# Designing a minibinder against a Herpetosiphon DUF4253 protein

How can a small helical protein hold a surface that is partly oily and partly charged? This site, on a DUF4253 domain-containing protein from Herpetosiphon, combines hydrophobic strand residues with arginines, glutamates and a tail rich in aspartate. A binder must cover the nonpolar parts while leaving polar groups with partners or access to water.

Target sequence: MSSIQQICVLLPSSSVSQWTEDLAALGFMPDPIAQQRQAFGMIKVLDPAQSESVGVYLGERMEVWHGDHPALYEQITTRLGTDQWTAFVVVFAYHPWADQETLMLLRWVAQHYPSYAVVTQYHHLLEPSDVAALDPAMFYWGDNPWDDDDE

Starting binder, 83 residues: LLYLMAHKSKIFSILKAGVKAGDDDKGVKAVLDFVQKKGFSLNDKEDRQEIIEALQMMKNMMSDKRAGVKKIIDKIISTLKNL

Computed backbone of the complex, before any changes:
Amino acid sequence: MSSIQQICVLLPSSSVSQWTEDLAALGFMPDPIAQQRQAFGMIKVLDPAQSESVGVYLGERMEVWHGDHPALYEQITTRLGTDQWTAFVVVFAYHPWADQETLMLLRWVAQHYPSYAVVTQYHHLLEPSDVAALDPAMFYWGDNPWDDDDE
Amino acid sequence: LLYLMAHKSKIFSILKAGVKAGDDDKGVKAVLDFVQKKGFSLNDKEDRQEIIEALQMMKNMMSDKRAGVKKIIDKIISTLKNL
């Protein structure tokens, strides 16, 4: 049974170098799998025996979001005040330690970034007050597309 | 595994497009092209296995109502196993 969850952190592209430094300071290290593919990836292993990890990867480019989710794209652009933003996907196991690590990462973003957006894996744009509440139930807000049918 | 799963929404979008077009082979090719663009080599057994594991996890997230998407996933997995 899959226990891997995700949440997206959207930042102005001008914030990306700071984001990389912050992840390193928070104990994330380059993910060898992403490094082998010459791609951005930072991972924090919480329990190697249980494969508990939180990973942060570069998400799809802005034009993909615009094409696939145009209303959401416009909401993000408005929230950030720019159409030059970068999506990062936080991927984590459904387990209390990984959930809490992810919540602490979101708290860090909310405290240290003047402009940010957080979007659930079901494409629900969270309000800053929702992020500040640090309730893990917010990871699951939105319409789950995996339960719909093909026809 | 986490790296490829970070792209599950895009892979899902590609799979849905294949189902809508009624062209499973186009869906297979588009997903394989995408993962290669993300740095995976179809000539590398470990890369093929990682792609298979990610697709199996995605399939396990889907309800039985996603039969069309699951069918294309199965074709991709079979293709990778026969390489």
């Amino acid at each position: 049974m899959s226990s891997i969850q995700q949440i997206c952190v959207l930042l102005p592209s001008s914030s990306v170098s700071q984001w990389t430094e912050d992840l390193a300071a928070l104990g994330f290290m380059p993910d060898p799998i992403a490094q082998q593919r010459q791609a951005f990836g930072m991972i924090k292993v919480l329990d190697p025996a249980q494969s508990e990890s939180v990973g942060v990867y570069l998400g799809e480019r802005m034009e993909v979001w615009h094409g696939d989710h145009p209303a959401l794209y416009e909401q993000i652009t408005t929230r950030l005040g720019t159409d030059q933003w970068t999506a990062f996907v936080v991927v984590f196991a459904y387990h209390p330690w990984a959930d809490q690590e992810t919540l602490m990462l979101l708290r860090w973003v909310a405290q240290h970034y003047p402009s940010y957006a957080v979007v659930t894996q079901y494409h629900h744009l969270l309000e800053p007050s929702d992020v500040a509440a640090l309730d893990p139930a917010m990871f699951y807000w939105g319409d789950n597309p995996w339960d719909d049918d093909d026809e | 595994l986490l790296y490829l799963m970070a792209h599950k929404s895009k892979i899902f979008s590609i799979l849905k497009a294949g189902v809508k077009a009624g062209d499973d082979d186009k869906g297979v090719k588009a997903v394989l092209d995408f993962v290669q663009k993300k740095g995976f080599s179809l000539n590398d057994k470990e890369d093929r296995q990682e792609i298979i594991e990610a697709l199996q996890m995605m399939k396990n997230m889907m309800s039985d109502k996603r039969a069309g998407v699951k069918k294309i996933i199965d074709k991709i997995i079979s293709t990778l196993k026969n390489l």

All structures and outcomes here are computed predictions, untested by experiment. Each step mutates the binder and is compared with the incumbent, the best design so far.

## Step 1: A6N

What happens when asparagine replaces an alanine in helix 1?

Result: Predicted affinity falls. A6 packs against target Y57 and V89, whereas the variant has no reliable pose. A larger, polar side chain probably fits poorly against this hydrophobic surface.

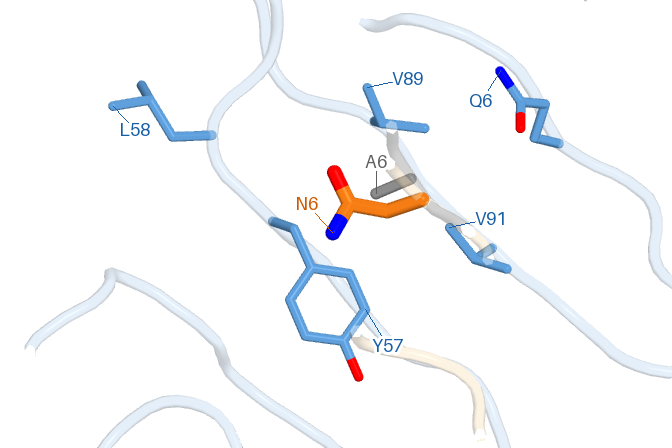
A6N near target Y57, V89 and V91, with the old side chain gray, the new one orange and target residues blue. The close-ups each come from a single predicted structure, whose polar contacts are dashed; the discussion ignores those that don't recur across predictions.

## Step 2: L2F

How does an aromatic ring fare at the start of helix 1?

Result: The mutation is predicted to be neutral. Like leucine, phenylalanine contacts target S53, Y57 and V91, and it trades target I43 for I4, V54 and F92. The ring seems to fit, but its wider reach brings no advantage.

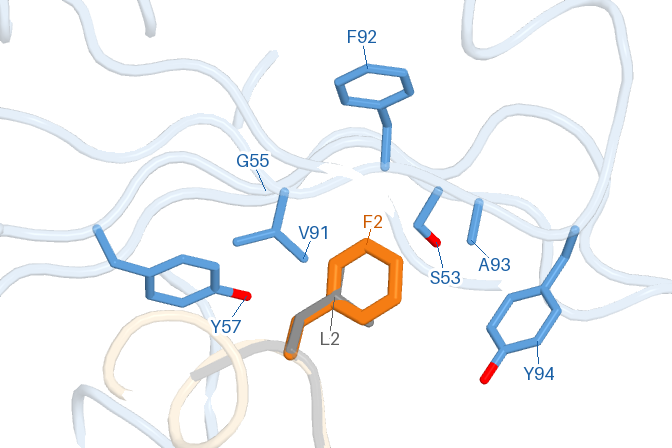
L2F beside target S53, Y57, V91 and F92.

## Step 3: D47Y + M58Q

What follows from changing two residues of helix 3 together?

Result: Predicted binding is weaker. In the incumbent, D47 forms a salt bridge with target R37 and M58 lies against target W146. The variant cannot be placed with confidence. Losing either the charge pair or the nonpolar contact could be responsible.

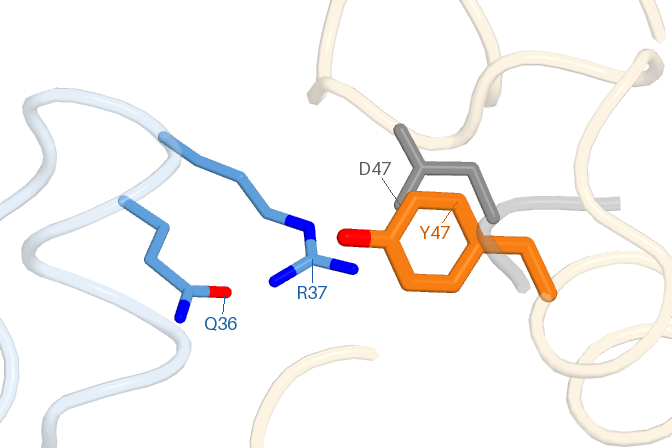
D47Y near target Q36 and R37.

## Step 4: F40S

What if a loop phenylalanine shrinks to serine?

Result: Predicted affinity is essentially unchanged. F40 rests on target R37, which serine only grazes. That ring contact appears dispensable.

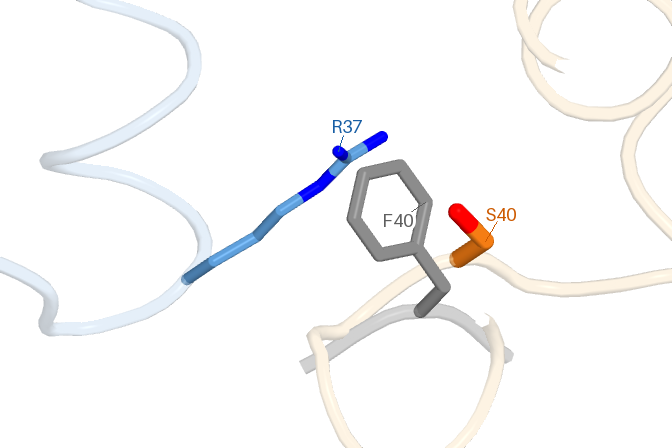
F40S beside target R37.

## Step 5: S9E + F40Y

What comes of a glutamate in helix 1 together with a tyrosine in the loop?

Result: Predicted affinity increases, and this design becomes the incumbent. S9 only brushes target Q6, while the longer E9 also lightly reaches target V64, Q121 and H123. Y40 keeps the ring contact with target R37.

Nearby, binder K8 switches its hydrogen bond from target Q121 to Q6, binder H7 packs against target E60, and binder K10 gains a salt bridge with target E63. A better-seated helix 1 may explain the gain, though neither mutation can be credited alone.

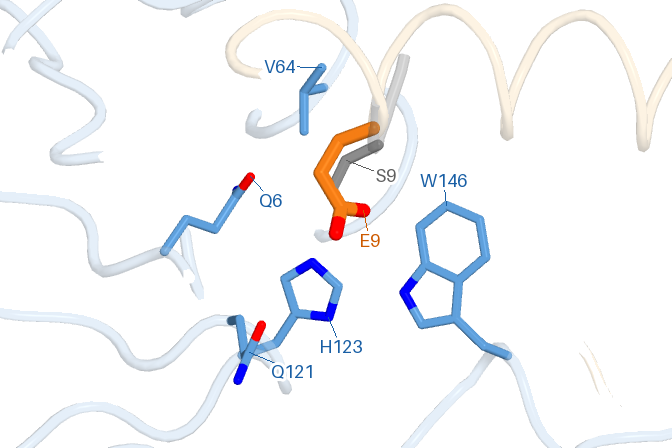
S9E among target Q6, V64, Q121 and H123.

## Step 6: L2R + A67V

How does the design respond to arginine in helix 1 and valine in helix 4?

Result: The pair scores about level with the incumbent. R2 retains leucine's packing on target Y57 and V91, presumably through its hydrocarbon stem, and hydrogen bonds to target S53 and the backbone of target S51. V67 keeps the backbone hydrogen bond to target D150. Lost packing elsewhere, including binder Y3 on target I33, may offset the new bonds.

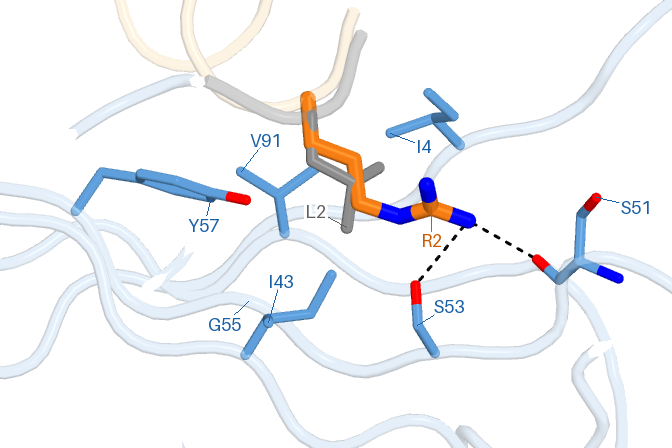
L2R near target S51, S53, Y57 and V91.

## Step 7: A6V + Y40H

What do valine in helix 1 and histidine in the loop do together?

Result: Predicted affinity falls sharply. No dependable pose remains to show what replaces A6 on target Y57 and V89, or Y40 on target R37. Since position 40 tolerates serine and position 6 fares poorly with asparagine, crowding by the branched valine is the likelier cause, although it is not isolated.

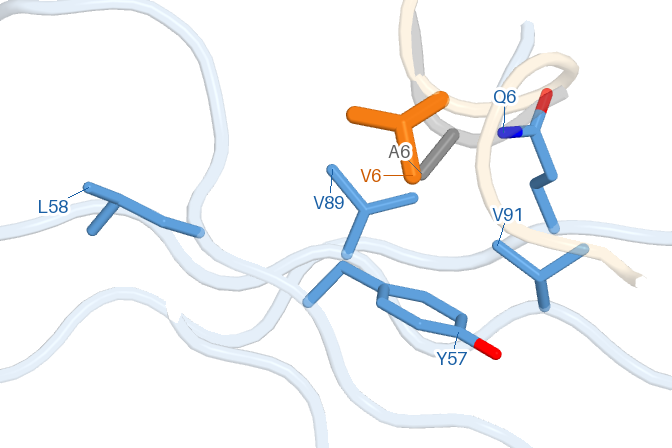
A6V near target Y57, V89 and V91.

## Step 8: F34Q

What is the effect of exchanging a helix 2 phenylalanine for glutamine?

Result: The mutation is predicted to be strongly deleterious, and the variant's placement is uncertain. F34 makes only glancing contact with target E60, too little to explain this. The ring may instead support the binder's own fold.

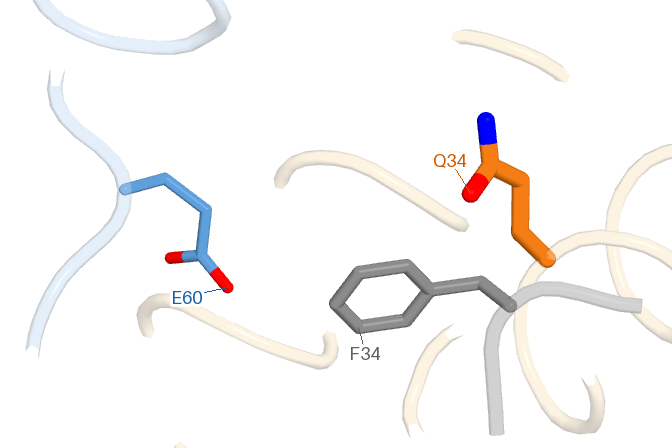
F34Q near target E60, with the variant laid onto the earlier design's pose.

## Step 9: E50P + R66N

What happens with proline in helix 3 and asparagine in the following loop?

Result: Predicted affinity decreases. E50 forms a salt bridge with target R37, while proline makes no lasting contact and may distort the helix. R66 pairs with target D150 and hydrogen bonds to the backbone of target P145, D148 and D149. The shorter, uncharged N66 bonds only to the backbone of target W146.

Helix 1 also loses contacts with target E60, E63 and D68. Either mutation could account for the decline.

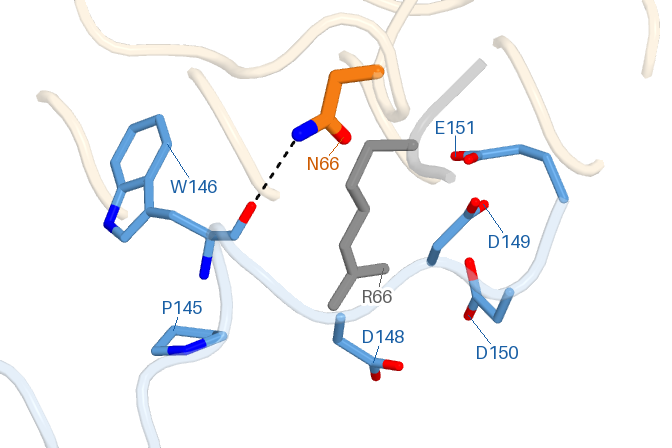
R66N beside target P145, W146, D148, D149 and D150.

## Step 10: D47Y

How does this helix 3 mutation from step 3 behave alone?

Result: The variant scores below the incumbent. Tyrosine packs against target R37 but gives up the salt bridge, and binder H7 loses its contacts with target E60. The arginine seems better served by a negative charge here than by a ring.

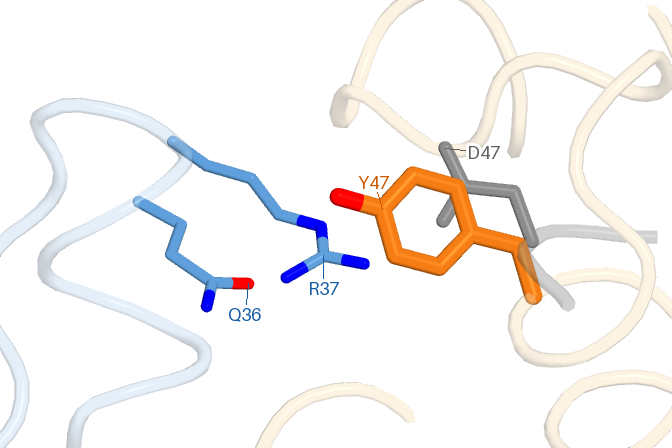
D47Y beside target Q36 and R37.

## Step 11: L2F

What does the helix 1 phenylalanine do in the current incumbent?

Result: Again, predicted affinity hardly moves. F2 keeps target S53, Y57 and V91 and adds I4, V54 and F92, while binder H7 stops packing on target E60. Leucine apparently covers enough of this patch already.

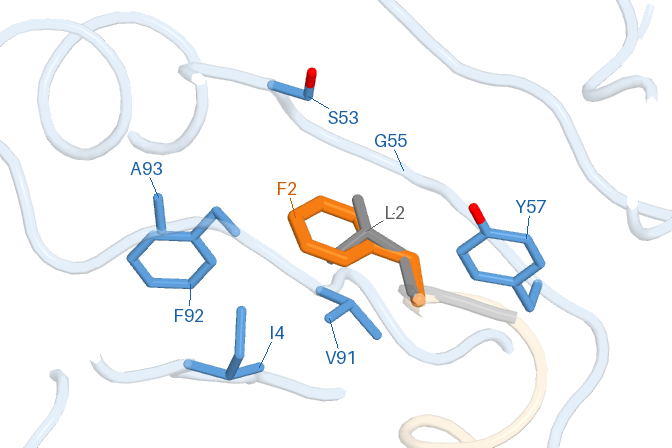
L2F among target I4, S53, Y57, V91 and F92.

## Step 12: A6I + R66Y

What follows from isoleucine in helix 1 and tyrosine in the loop before helix 4?

Result: Predicted binding is much weaker, and no trustworthy pose emerges. Isoleucine may crowd target Y57 and V89, where alanine fits, and tyrosine cannot reproduce the R66 salt bridge with target D150. Both explanations agree with earlier steps, but their shares cannot be separated.

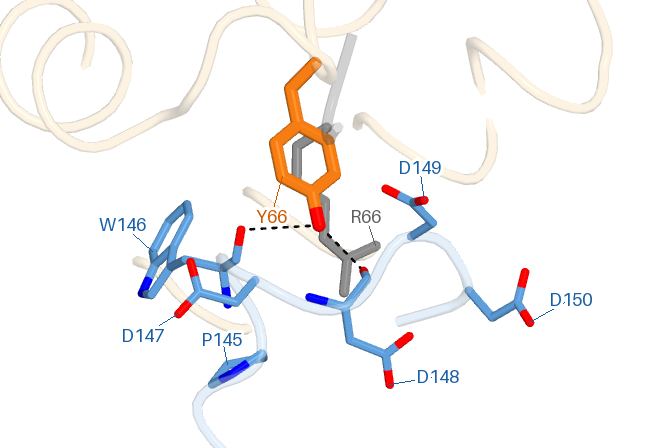
R66Y beside the target segment from P145 to D150.

## Step 13: A67G

What if an alanine at the start of helix 4 loses its methyl group?

Result: The change is predicted to be neutral. Glycine, like alanine and valine, hydrogen bonds to target D150 through its backbone, which probably explains why the side chain matters little.

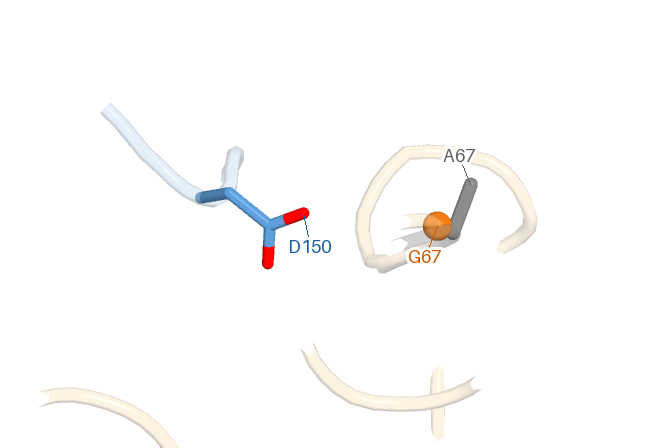
A67G next to target D150.

## Step 14: K10A

How does the design fare with a helix 1 lysine trimmed to alanine?

Result: Predicted affinity falls. K10 lies against target E60 and E63 and forms a salt bridge with the latter, whereas alanine scarcely reaches E60. Hydrogen bonds from binder H7 to target E60 and binder S13 to target D68 also disappear. A long, positive side chain seems to steady the helix against this acidic patch.

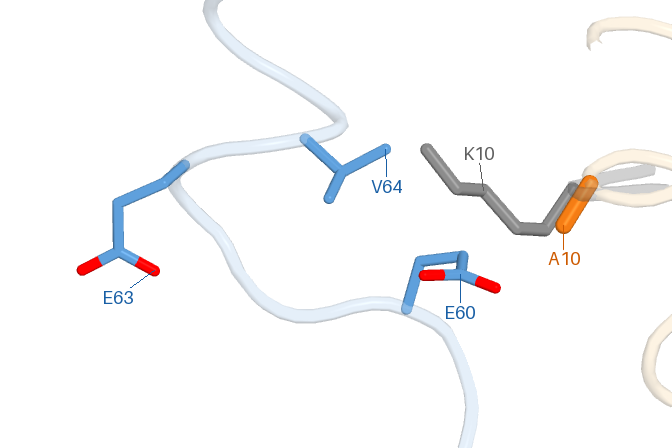
K10A near target E60, E63 and V64.

## Step 15: Y3L + H7A

What happens when two rings in helix 1 give way to aliphatic side chains?

Result: The pair is predicted to be deleterious. L3 keeps tyrosine's contacts with target I33, A34 and Y57 but loses R37 and A39. A7 has no steady partner in place of histidine's hydrogen bond to target E60, and the salt bridge from binder K10 to target E63 also goes. Either truncation may loosen the helix.

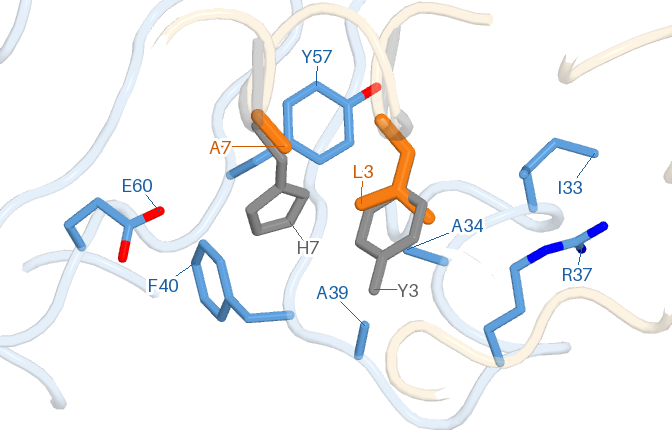
Y3L + H7A near target I33, A34, R37, A39, Y57 and E60.

## Step 16: H7Q

What does glutamine do in place of the helix 1 histidine?

Result: Predicted affinity rises, and H7Q joins S9E + F40Y in the new incumbent. Histidine contacts target E60, whereas glutamine's flexible amide hydrogen bonds to the backbone of target L58.

The backbones of binder M5 and A6 gain hydrogen bonds to target Q6 and R61 respectively, and binder E9 now packs on R61. Helix 1 appears to settle into a more favorable position, despite a few losses such as binder M58 on target W146.

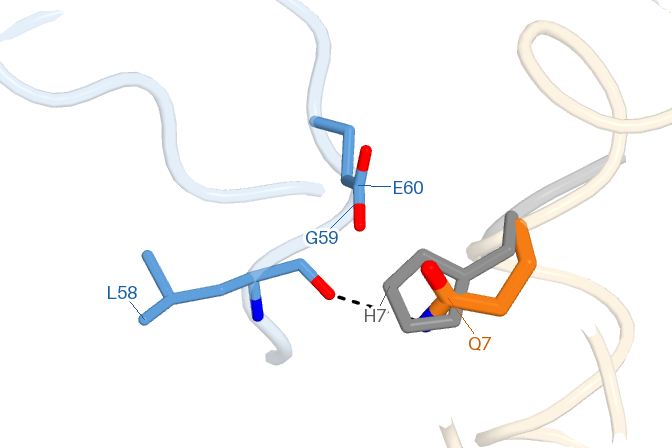
H7Q beside target L58, G59 and E60.

## Step 17: S41D + M57I

What comes of an aspartate in the loop after helix 2 and an isoleucine in helix 3?

Result: The variant scores far below the incumbent. Position 41 has no persistent target contact before or after, and I57 keeps methionine's contact with target I4 while adding target M1. These local changes do not explain the drop. However, the hydrogen bonds gained by binder M5, A6 and Q7 in step 16 all vanish, suggesting that helix 1 shifts.

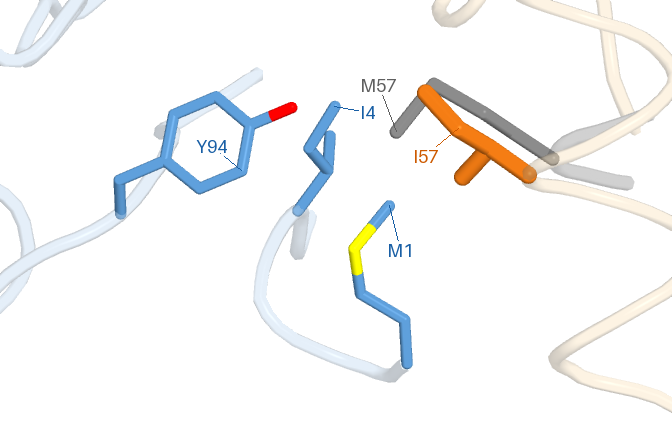
M57I near target M1, I4 and Y94.

## Step 18: K10H

How does histidine compare with lysine at this position in helix 1?

Result: Predicted affinity decreases steeply. In this incumbent K10 packs on target V64, while H10 contacts and hydrogen bonds to target E60. The same three bonds from binder M5, A6 and Q7 are lost. As with alanine, a shorter, largely uncharged side chain seems unable to hold the helix as lysine does.

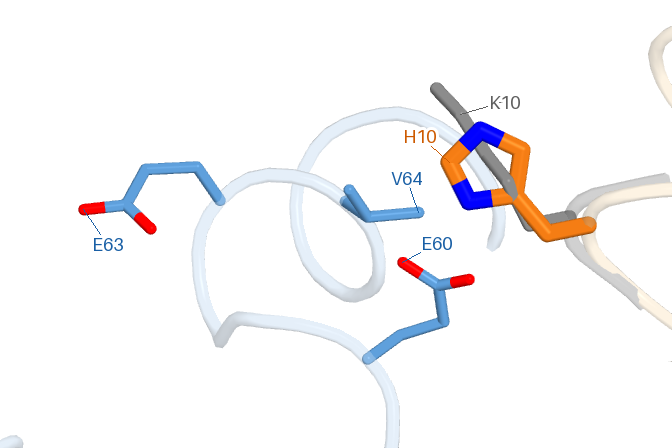
K10H near target E60, E63 and V64.

## Step 19: M61Q

What if a helix 3 methionine becomes a polar residue of similar length?

Result: Predicted binding is about as strong as before. Methionine packs on target I4, and glutamine instead hydrogen bonds to that residue's backbone. The two interactions appear roughly interchangeable, and the incumbent stays.

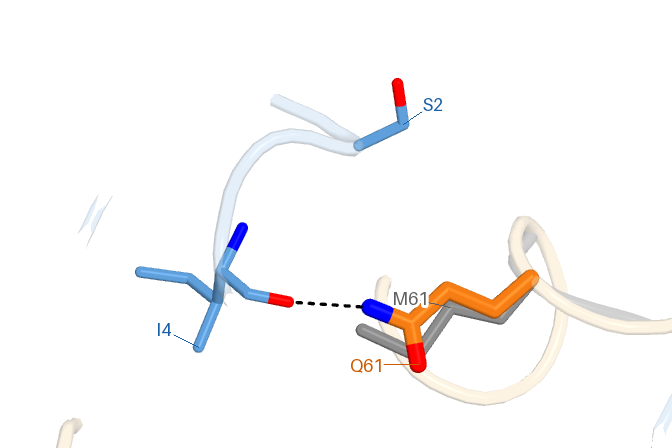
M61Q beside target S2 and I4.

## The final design

The best design is the incumbent from step 16, carrying H7Q + S9E + F40Y. It scores far above the starting binder, and its interface is predicted with confidence.

Final sequence: LLYLMAQKEKIFSILKAGVKAGDDDKGVKAVLDFVQKKGYSLNDKEDRQEIIEALQMMKNMMSDKRAGVKKIIDKIISTLKNL

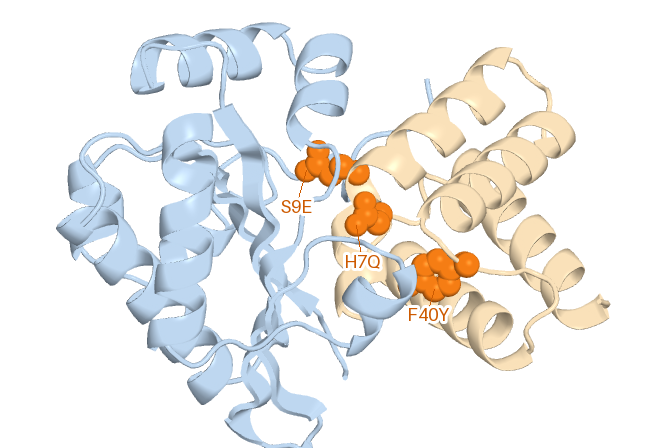
The whole final complex, with the target pale blue, the binder pale orange and side chains that differ from the start as orange spheres.

## What does this target want from a binder?

The predictions favor a closely seated helix 1, with binder L2, Y3 and A6 covering target Y57 and its neighbors. Position 2 accepts several side chains with nonpolar bulk. Position 6 appears to need a small one, since every larger replacement, alone or paired, leaves the pose uncertain.

Further along, the favored side chains are long and polar. Binder Q7 reaches the backbone of target L58, and lysine outperforms alanine and histidine at position 10. In the final model, binder E9 forms a salt bridge with target R61 and hydrogen bonds to target W65 and H123, though it is never tested alone.

Elsewhere, the predictions favor complementary charges: binder D47 and E50 against target R37, and binder R66 against the acidic tail. Only D47 is tested singly. Binder F12 and M62 cover target W146, while the backbone at the start of helix 4 holds target D150. Binder positions 40, 61 and 67 allow some variation.

The changes to avoid are enlarging binder A6, shortening K10, removing those charge pairs and making F34 polar. Extra local contacts are no guarantee of higher predicted affinity, especially when helix 1 loses its hydrogen bonds in exchange.